Designing a minibinder against a DUF2946 family protein

The target was a DUF2946 family protein from Oxalobacteraceae, possibly a single domain of it. Its site offered a run of hydrophobic and aromatic side chains, bordered by polar and charged groups.

Target sequence: MDQIVLQAMQKWPNVPHCHGWLGLDARGAWRMRDETAQRQNLPGDKIMHIALVGFINRNYKADEQGCWYFQNGPQRVYVDLALTPYIAHTDPLQGYVLQTGEAMGAIEAVMLTEEGRLLLIAA

Starting binder, 86 residues: MKKRKRKVKNEDGEWLIVEETESERRSRRREERIIRGAEEINGPLNEDQQVEALLLDLRYNPLRSLGYSKAEIAEILSIYPVKIPI

A model of the two together, with the target as the first chain:
């Protein structure tokens, strides 16, 4: 590791993680929320770069408190969730596919919210 | 002012042509601008490097919002091989 990199990391050991800039909407689209969107509490603009969406999906996980983020190197980019951390869509070939592109595992339970939405618990 | 059209697949598996929304156009233009800016510094970027440029922008902007100077952010981001304009 270069000396300048080591010095930068020692000088900036507590650079904060990112909050408020990324959302996952109810239809499973990743959205970038700039400062204006954050101030106005707007959902943001859909990320259009497919490879970036792929990167987010591959690095997406929960922390120990159940908050969801994607790992961006040393930075955690926390997600403002409109609904659930995974959004399933029907697919004629695979049945259910998550917004991550992964096939959903076997359904273990189905629940209905008071609002009438279906929640699926899967493997 | 031109609106791009895109294809979407409906529930029956048929492709439809729809207009790009204003939000989608803003996002595509922003992403293109970031990548072009990085290419001015680094030379042409492959797909992984384009993703890195977009991710570096996502690091830069929150730090500016928190009050970090451009010089401070340049030092923090110096550890990454792809560079963006600051």
């Amino acid at each position: 590791m270069d000396q300048i990199v080591l010095q930068a990391m020692q000088k900036w050991p507590n650079v904060p993680h990112c909050h408020g800039w990324l959302g996952l909407d109810a239809r499973g689209a990743w959205r970038m929320r700039d400062e204006t969107a954050q101030r106005q509490n707007l959902p943001g603009d859909k990320i259009m770069h497919i490879a970036l969406v792929g990167f987010i999906n591959r690095n997406y996980k929960a922390d120990e408190q159940g908050c969801w983020y994607f790992q961006n190197g040393p930075q955690r980019v926390y997600v403002d969730l409109a609904l659930t951390p995974y959004i399933a869509h029907t697919d004629p070939l695979q049945g259910y596919v998550l917004q991550t592109g992964e096939a959903m595992g076997a359904i273990e339970a189905v629940m209905l919210t008071e609002e009438g939405r279906l929640l699926l618990i899967a493997a | 002012m031109k609106k791009r059209k895109r294809k979407v697949k409906n529930e029956d598996g048929e492709w439809l042509i729809v207009e790009e929304t204003e939000s989608e156009r803003r996002s595509r233009r922003r992403e293109e601008r970031i990548i072009r800016g990085a290419e001015e510094i680094n030379g042409p970027l492959n797909e992984d490097q384009q993703v890195e440029a977009l991710l570096l922008d996502l690091r830069y902007n929150p730090l500016r919002s928190l009050g970090y100077s451009k010089a401070e952010i340049a030092e923090i981001l110096s550890i990454y091989p792809v560079k963006i304009p600051i």

At the outset, the binder's first helix lay against the target loop from Asp45 to His49. Its second helix covered target residues including Trp21, Met32, Leu52, Phe55 and Phe70, and its third met target Lys11, Trp12 and Val15. All structures, and every judgment of whether binding rose, fell or held, were computed rather than measured. Each round modified the baseline, meaning the best design up to that point.

Round 1, Ser23Asp/Gln50Ile/Arg59Val/Ile76Val, left predicted affinity about level with the start. In the binder's first helix, Ser23 had hydrogen-bonded to target Asp45. Aspartate formed a salt bridge with target Arg31 but sat near the like charge of Asp45, so the effects may have cancelled. Binder Ile50 traded a hydrogen bond to target His49 for packing, Val59 gave up the hydrogen bonds to target Asn72, and Val76 kept target Trp12 but lost Val15. The starting design remained the baseline.

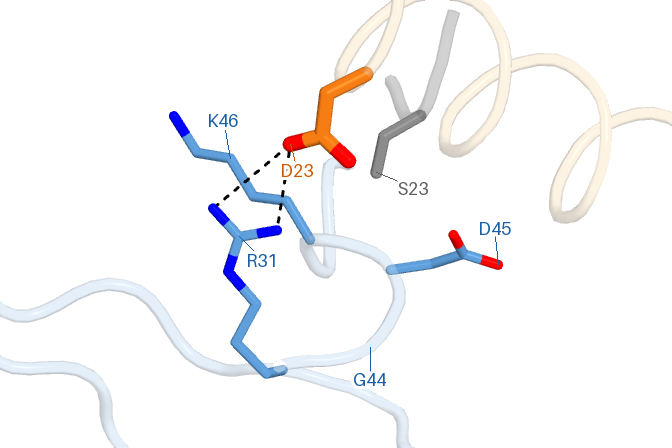
Ser23Asp near target Arg31, Asp45 and Lys46, with the old side chain gray, the new one orange and target residues blue. Here and below, any dashes link polar atoms that lie close in one sampled model; the text follows the consensus of the predictions, so the two can differ.

Round 2 tried Lys7Ile/Gly13Glu, and predicted binding improved. Neither position had made a lasting contact with the target. Ile7, in the binder's first strand, now nestled among target Tyr86, Ile87, Ala88, Leu98, Met104 and Leu120, pairing its backbone with Leu120. In the following loop, Glu13 hydrogen-bonded to target Thr90, while binder Arg4 gained a salt bridge to target Glu108. A largely nonpolar patch should accept isoleucine more readily than charged lysine, which probably helped the strand dock, although the two replacements were not tested separately. Both were carried forward.

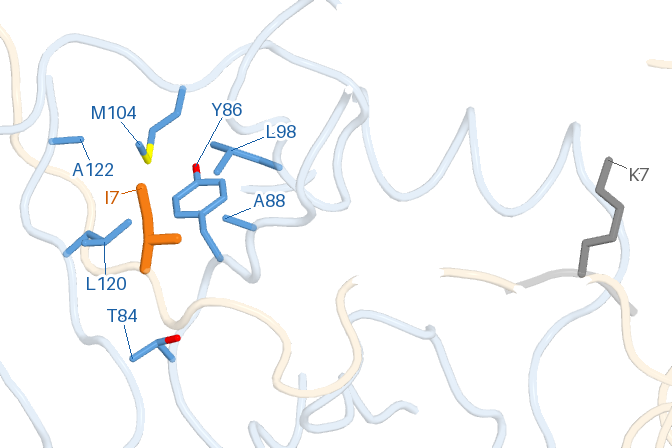
Lys7Ile among target Tyr86, Ala88, Leu98, Met104 and Leu120, with the old binder superposed on the new pose.

In round 3, with Glu31Leu/Arg59Phe, modelled recognition of the target was far poorer than in the baseline. Glu31, in the binder's first helix, had rested against target Met48 and His49 and hydrogen-bonded to their backbone. Leucine cannot make such bonds and only grazed that loop. Binder Phe59 abandoned target Asn72 for Met32, Phe70 and Val77. Since losing the arginine had been tolerated in round 1, the missing carboxylate was the likelier cause, though the new ring may also have contributed.

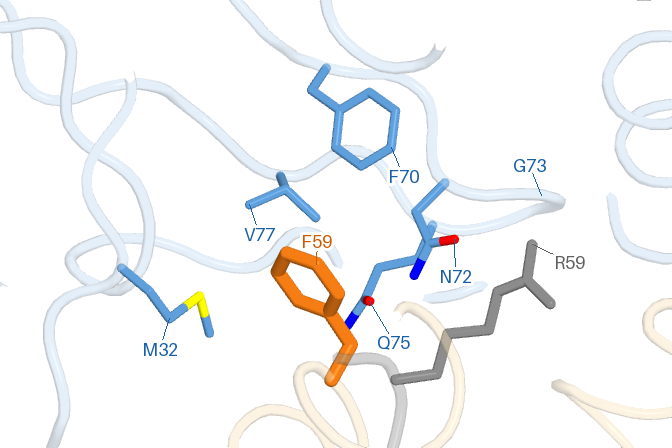
Arg59Phe beside target Met32, Phe70, Asn72 and Val77.

When Arg6Lys/Lys9Glu/Glu11Asp/Pro62Tyr was applied in round 4, predicted binding went up. In the binder's second helix, Pro62 had touched target Cys18 and Trp21. The larger tyrosine also reached Pro16 and His17, hydrogen-bonding to the latter's backbone. Binder Asp11 hydrogen-bonded to target Thr90, whereas glutamate had found no stable partner, and Glu13 gave up its own bond there. On the strand, Lys6 added packing against target Thr84, Leu119 and Ile121, and Glu9 preserved the contacts with target Tyr96 and Leu118. The gain could not be assigned to any one replacement, and all four entered the baseline.

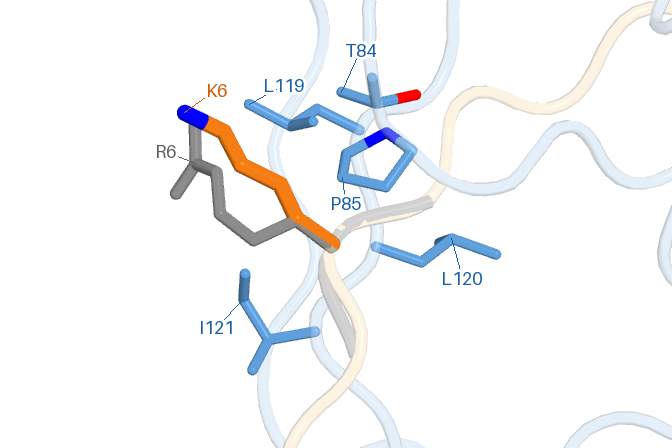
Arg6Lys beside target Thr84, Leu119 and Ile121.

Round 5 assessed Leu55Val/Tyr62Phe, which was predicted to perform like the baseline. In the binder's second helix, the shorter Val55 kept target Phe70 and Asn72 but no longer reached Leu52 or Phe55. Binder Phe62 lost the hydrogen bond to target His17 while retaining all the ring's packing partners, suggesting that the hydroxyl was dispensable. Neither replacement was kept.

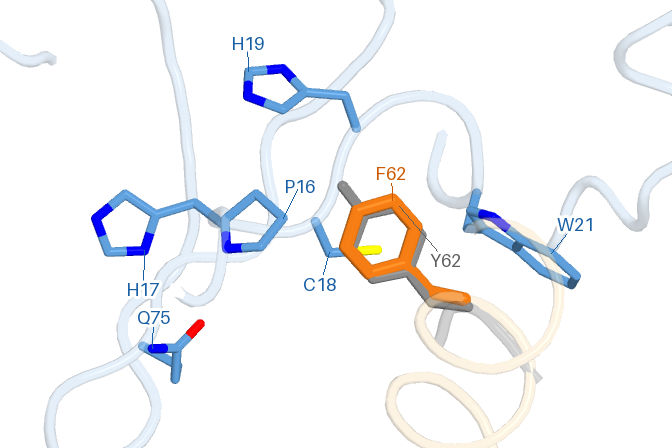
Tyr62Phe against target Pro16, His17, Cys18 and Trp21.

Round 6, Lys6Arg/Arg26Val, gave roughly equal predicted affinity and was not adopted. Binder Arg6 only brushed the surface around target Thr84 and Ile121 where lysine had packed. Val26, in the first helix, lost the salt bridge to target Asp45. That ion pair apparently added little, as is common where water competes for the charges.

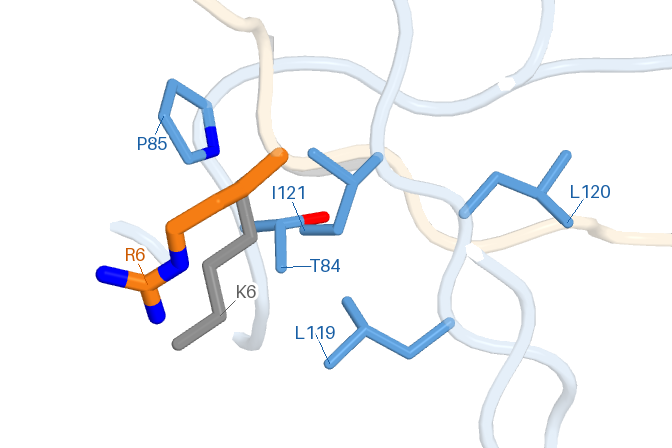
Lys6Arg near target Thr84, Pro85 and Ile121.

Round 7 introduced Ile7Val/Gln50Thr/Leu58Gln/Tyr62Phe, and computed binding was essentially unchanged. Binder Val7 retained all of isoleucine's partners, so a slightly smaller branched hydrophobe seemed sufficient. In the second helix, Thr50 rested against target His49 without the former hydrogen bond, and polar Gln58 kept target Met32 but lost Trp21 and Val77. Binder Phe62 let go of target His17. The baseline stood.

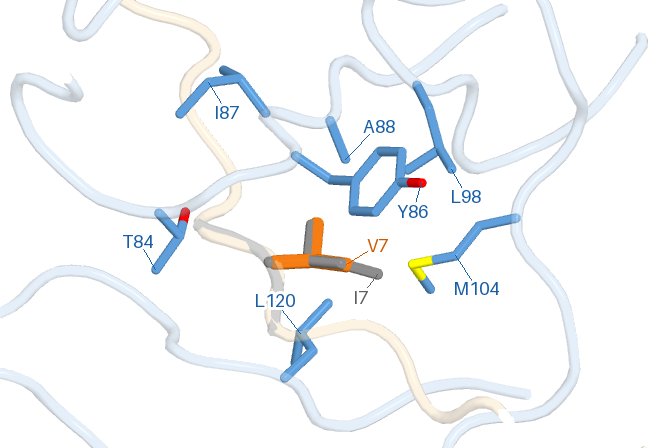
Ile7Val among target Tyr86, Ile87, Ala88, Leu98 and Met104.

In round 8, the Ile7Asn/Leu55Met variant was predicted to recognize the target less well than the baseline. Binder Asn7 lost both the hydrophobic cluster and the backbone pairing with target Leu120, and its neighbors Arg4 and Lys5 shed contacts too. Binder Met55 changed less, losing only target Phe55. The likeliest explanation was that burying a polar amide in this patch cost too much, loosening the strand.

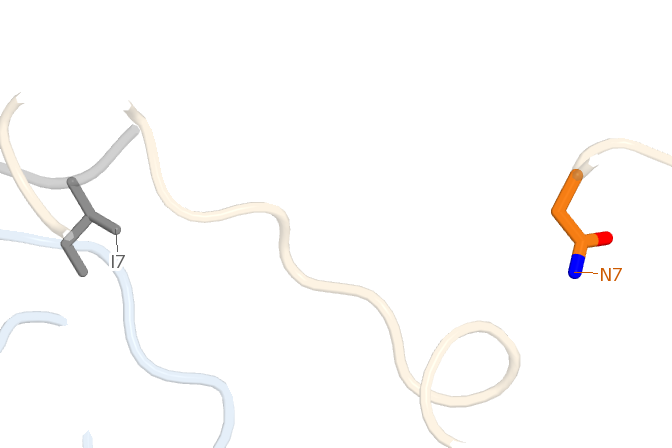
Ile7Asn, with the old binder superposed on the new pose and no target residue near enough to draw.

With Lys6Arg/Glu31Arg/Tyr62Asp/Ser65Asn applied in round 9, predicted binding went down. Binder Arg31 still touched target His49 but lost the backbone hydrogen bonds to that loop, plausibly because a donor had replaced an acceptor. Binder Asp62 hydrogen-bonded to target Trp21 while surrendering Pro16 and His17. Arg6 kept only target Ile121, and Asn65 formed a hydrogen bond to target Glu35. The result echoed round 3 in pointing to binder Glu31, though exchanging the ring at position 62 for a charge could also have hurt.

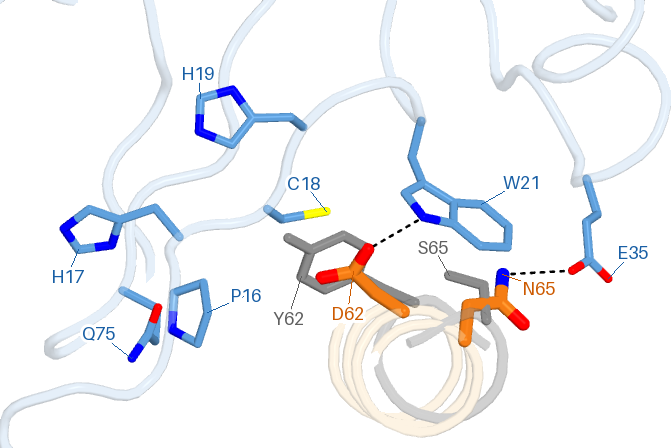
Tyr62Asp/Ser65Asn near target Pro16, His17, Cys18, Trp21 and Glu35.

Round 10 assessed Lys6Glu/Val51Ile, which roughly matched the baseline in the predictions and was set aside. Despite the reversed charge, binder Glu6 still lay against target Thr84 and Ile121 and paired with the Tyr86 backbone, so a positive charge seemed unnecessary there. Ile51, in the second helix, met target Ala51, Leu52 and Phe55 just as valine had. Binder Asn10 and Asp11 lost some hydrogen bonds, while Glu9 gained one to target Tyr96.

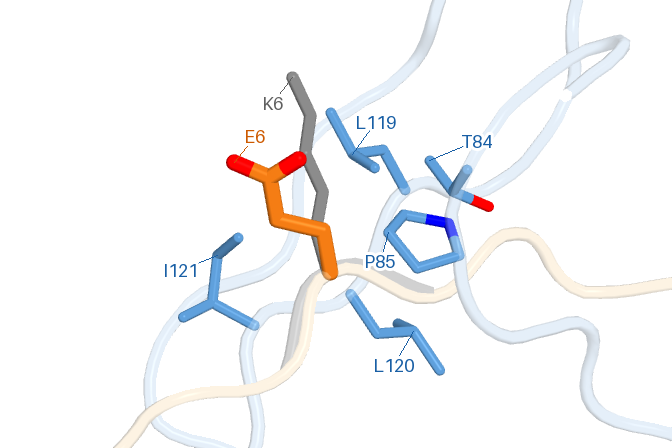
Lys6Glu beside target Thr84, Leu119 and Ile121.

Round 11, Ile7Ala/Asp11Ser/Glu47Asp/Leu58His, brought a loss of predicted affinity. The binder shifted, Ala7 and Ser11 held no persistent contacts, and Arg4 lost its salt bridge to target Glu108. In the second helix, Asp47 still touched target Ala51, while His58 kept target Trp21 and Met32 but lost Val77. Alanine was probably too small to secure the strand, although the other replacements may have shared the blame.

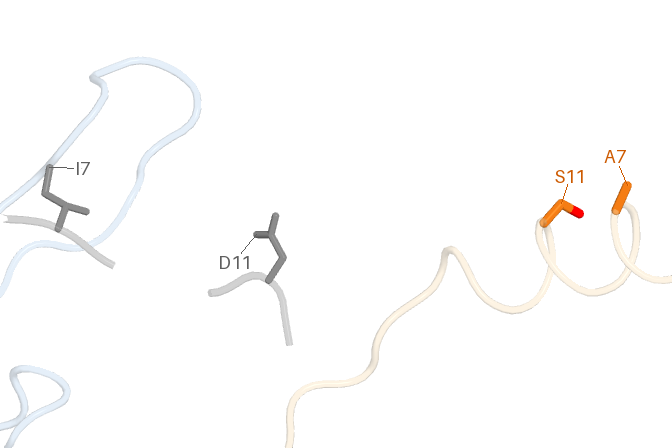
Ile7Ala/Asp11Ser, with the old binder overlaid on the new pose and no target residue within drawing range.

Round 12 tried Ile7Lys/Glu9Lys/Asp11Glu/Tyr62Lys, and modelled binding was impaired. The pose moved again, and binder positions 7, 9 and 11 all disengaged, taking with them the backbone pairing to target Leu118 and Leu120. Binder Lys62 retained only target Cys18 and Trp21. As in the starting design, lysine at position 7 went with an undocked strand, consistent with a need for a hydrophobic anchor.

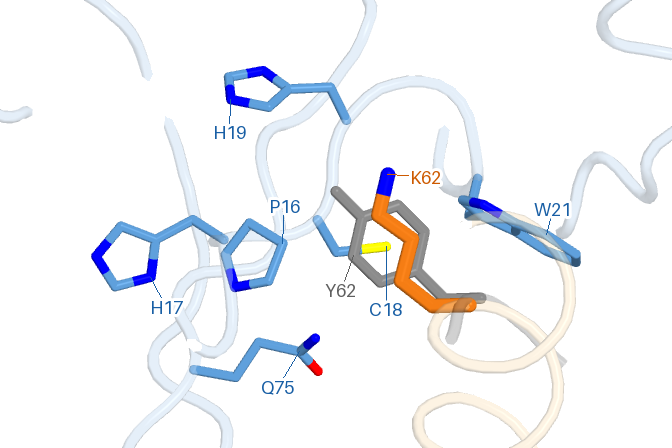
Tyr62Lys near target Pro16, His17, Cys18 and Trp21.

In round 13, with Ile7Leu/Asn10Leu, predicted recognition about equalled that of the baseline, which was retained. The contacts nevertheless rearranged. Binder Leu7 left isoleucine's cluster for target Thr84, Pro85 and Leu119, pairing its backbone with Tyr86. Binder Leu10 gave up hydrogen bonds to target Ala26, Ala88 and His89 and settled against Tyr96 and Leu120. The strand seemed to have found another, comparably favorable seat, so leucine was not simply standing in for isoleucine.

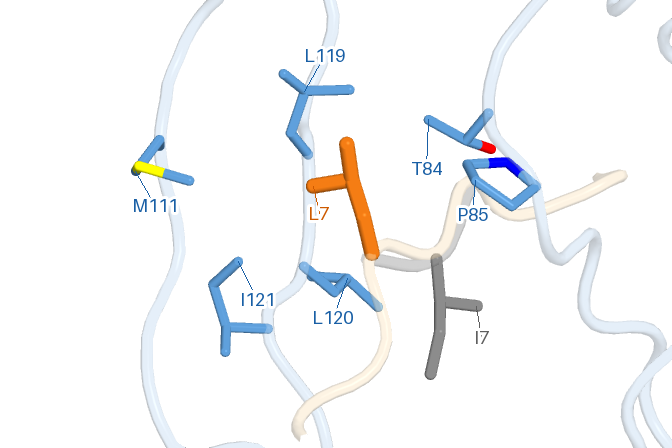
Ile7Leu near target Thr84, Pro85 and Leu119, with the old binder superposed on the new pose.

When Lys6Arg/Trp15Glu/Leu54Gln/Tyr68Phe was applied in round 14, predicted binding stayed flat. Binder Arg6 preserved the backbone pairing with target Tyr86. In the binder's loops, Glu15 lost tryptophan's contact with target His89, and Phe68 kept target Pro16 but not Trp12. Gln54, in the second helix, held target Leu52 but not His49. These lost contacts appeared to be secondary, and nothing was carried forward.

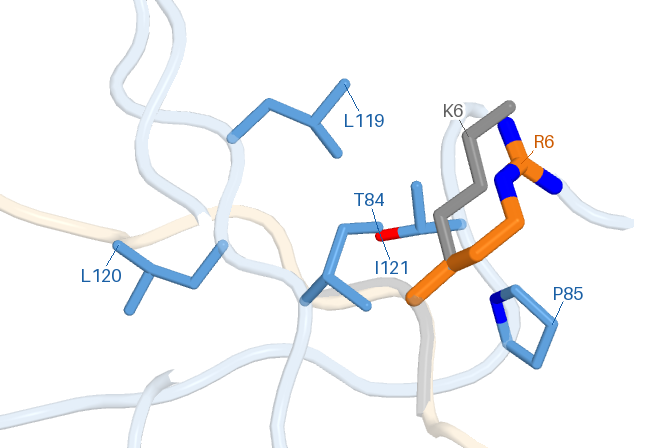
Lys6Arg alongside target Thr84, Leu119 and Ile121.

Round 15 assessed Lys6Arg/Asp11Glu/Arg59Leu/Tyr62Asn, and its computed performance was on a par with the baseline. Binder Arg6 retained only target Ile121, Glu11 lost the hydrogen bonds to target Thr90, and Leu59 lost the one to target Gln75. Binder Asn62 reached just target Cys18 and Trp21. The contacts did not explain why so many losses were tolerated, but the result argued against a strict need for a ring at position 62. The baseline stayed in place.

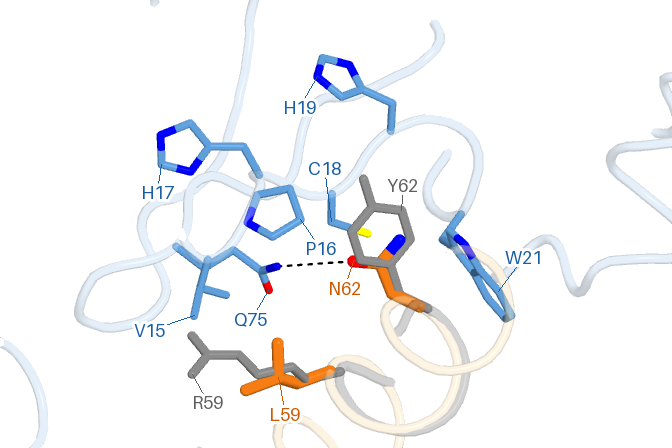
Tyr62Asn/Arg59Leu near target Pro16, Cys18, Trp21 and Gln75.

Round 16, Gln50Glu/Arg59Gly/Tyr62Leu/Glu75Lys, lowered predicted affinity. In the binder's third helix, Lys75 kept target Trp12 but lost the salt bridge to target Lys11. Binder Gly59 dropped the hydrogen bond to target Gln75, Leu62 exchanged target Pro16 and His17 for Gln75 and Val77, and Glu50 still bonded to target His49. Because other replacements at 59 and 62 had been tolerated, charge reversal near target Lys11 and a flexible glycine within a helix were plausible causes, though neither was isolated.

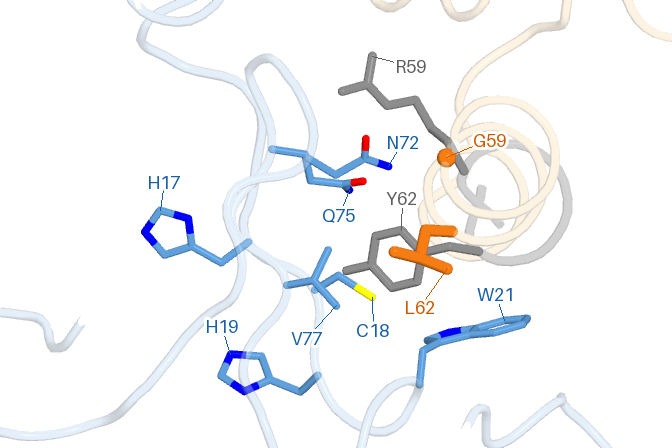
Tyr62Leu/Arg59Gly near target Cys18, Trp21, Asn72, Gln75 and Val77.

The best design overall came from round 4 and carried Arg6Lys/Lys7Ile/Lys9Glu/Glu11Asp/Gly13Glu/Pro62Tyr. It was predicted to bind far better than the start, with a confidently modelled interface.

Final sequence: MKKRKKIVENDDEEWLIVEETESERRSRRREERIIRGAEEINGPLNEDQQVEALLLDLRYNYLRSLGYSKAEIAEILSIYPVKIPI

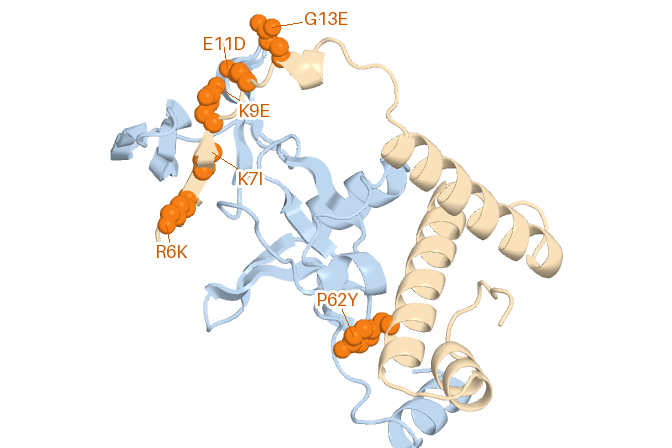
The whole final complex, with the target pale blue, the binder pale orange and side chains that differ from the start as orange spheres.

The predictions favored a binder that supplemented its helical contacts with a strand hydrogen-bonded to the target backbone at Tyr86, Ala88, Leu118 and Leu120. Binder position 7 appeared to anchor that strand, with isoleucine or valine filling the patch around target Leu98 and Met104. Variants that put asparagine, alanine or lysine there all fared worse. Along the helices, the favored design kept Glu31 against the backbone of target Met48 and His49, aliphatic side chains at 51, 55 and 58 over the target's nonpolar surface, and Glu75 opposite target Lys11.

Tyrosine or phenylalanine at binder position 62 covered the surface around target Pro16 and Trp21, and binder Asp11 suited target Thr90, although neither feature seemed essential. Binder positions 6, 26 and 50 were forgiving, and 59 tolerated valine or leucine. With the caution that every replacement was tested in combination, the predictions favored avoiding a polar or very small residue at 7, the loss of glutamate at 31, glycine or phenylalanine at 59, a charge at 62 and a positive charge at 75.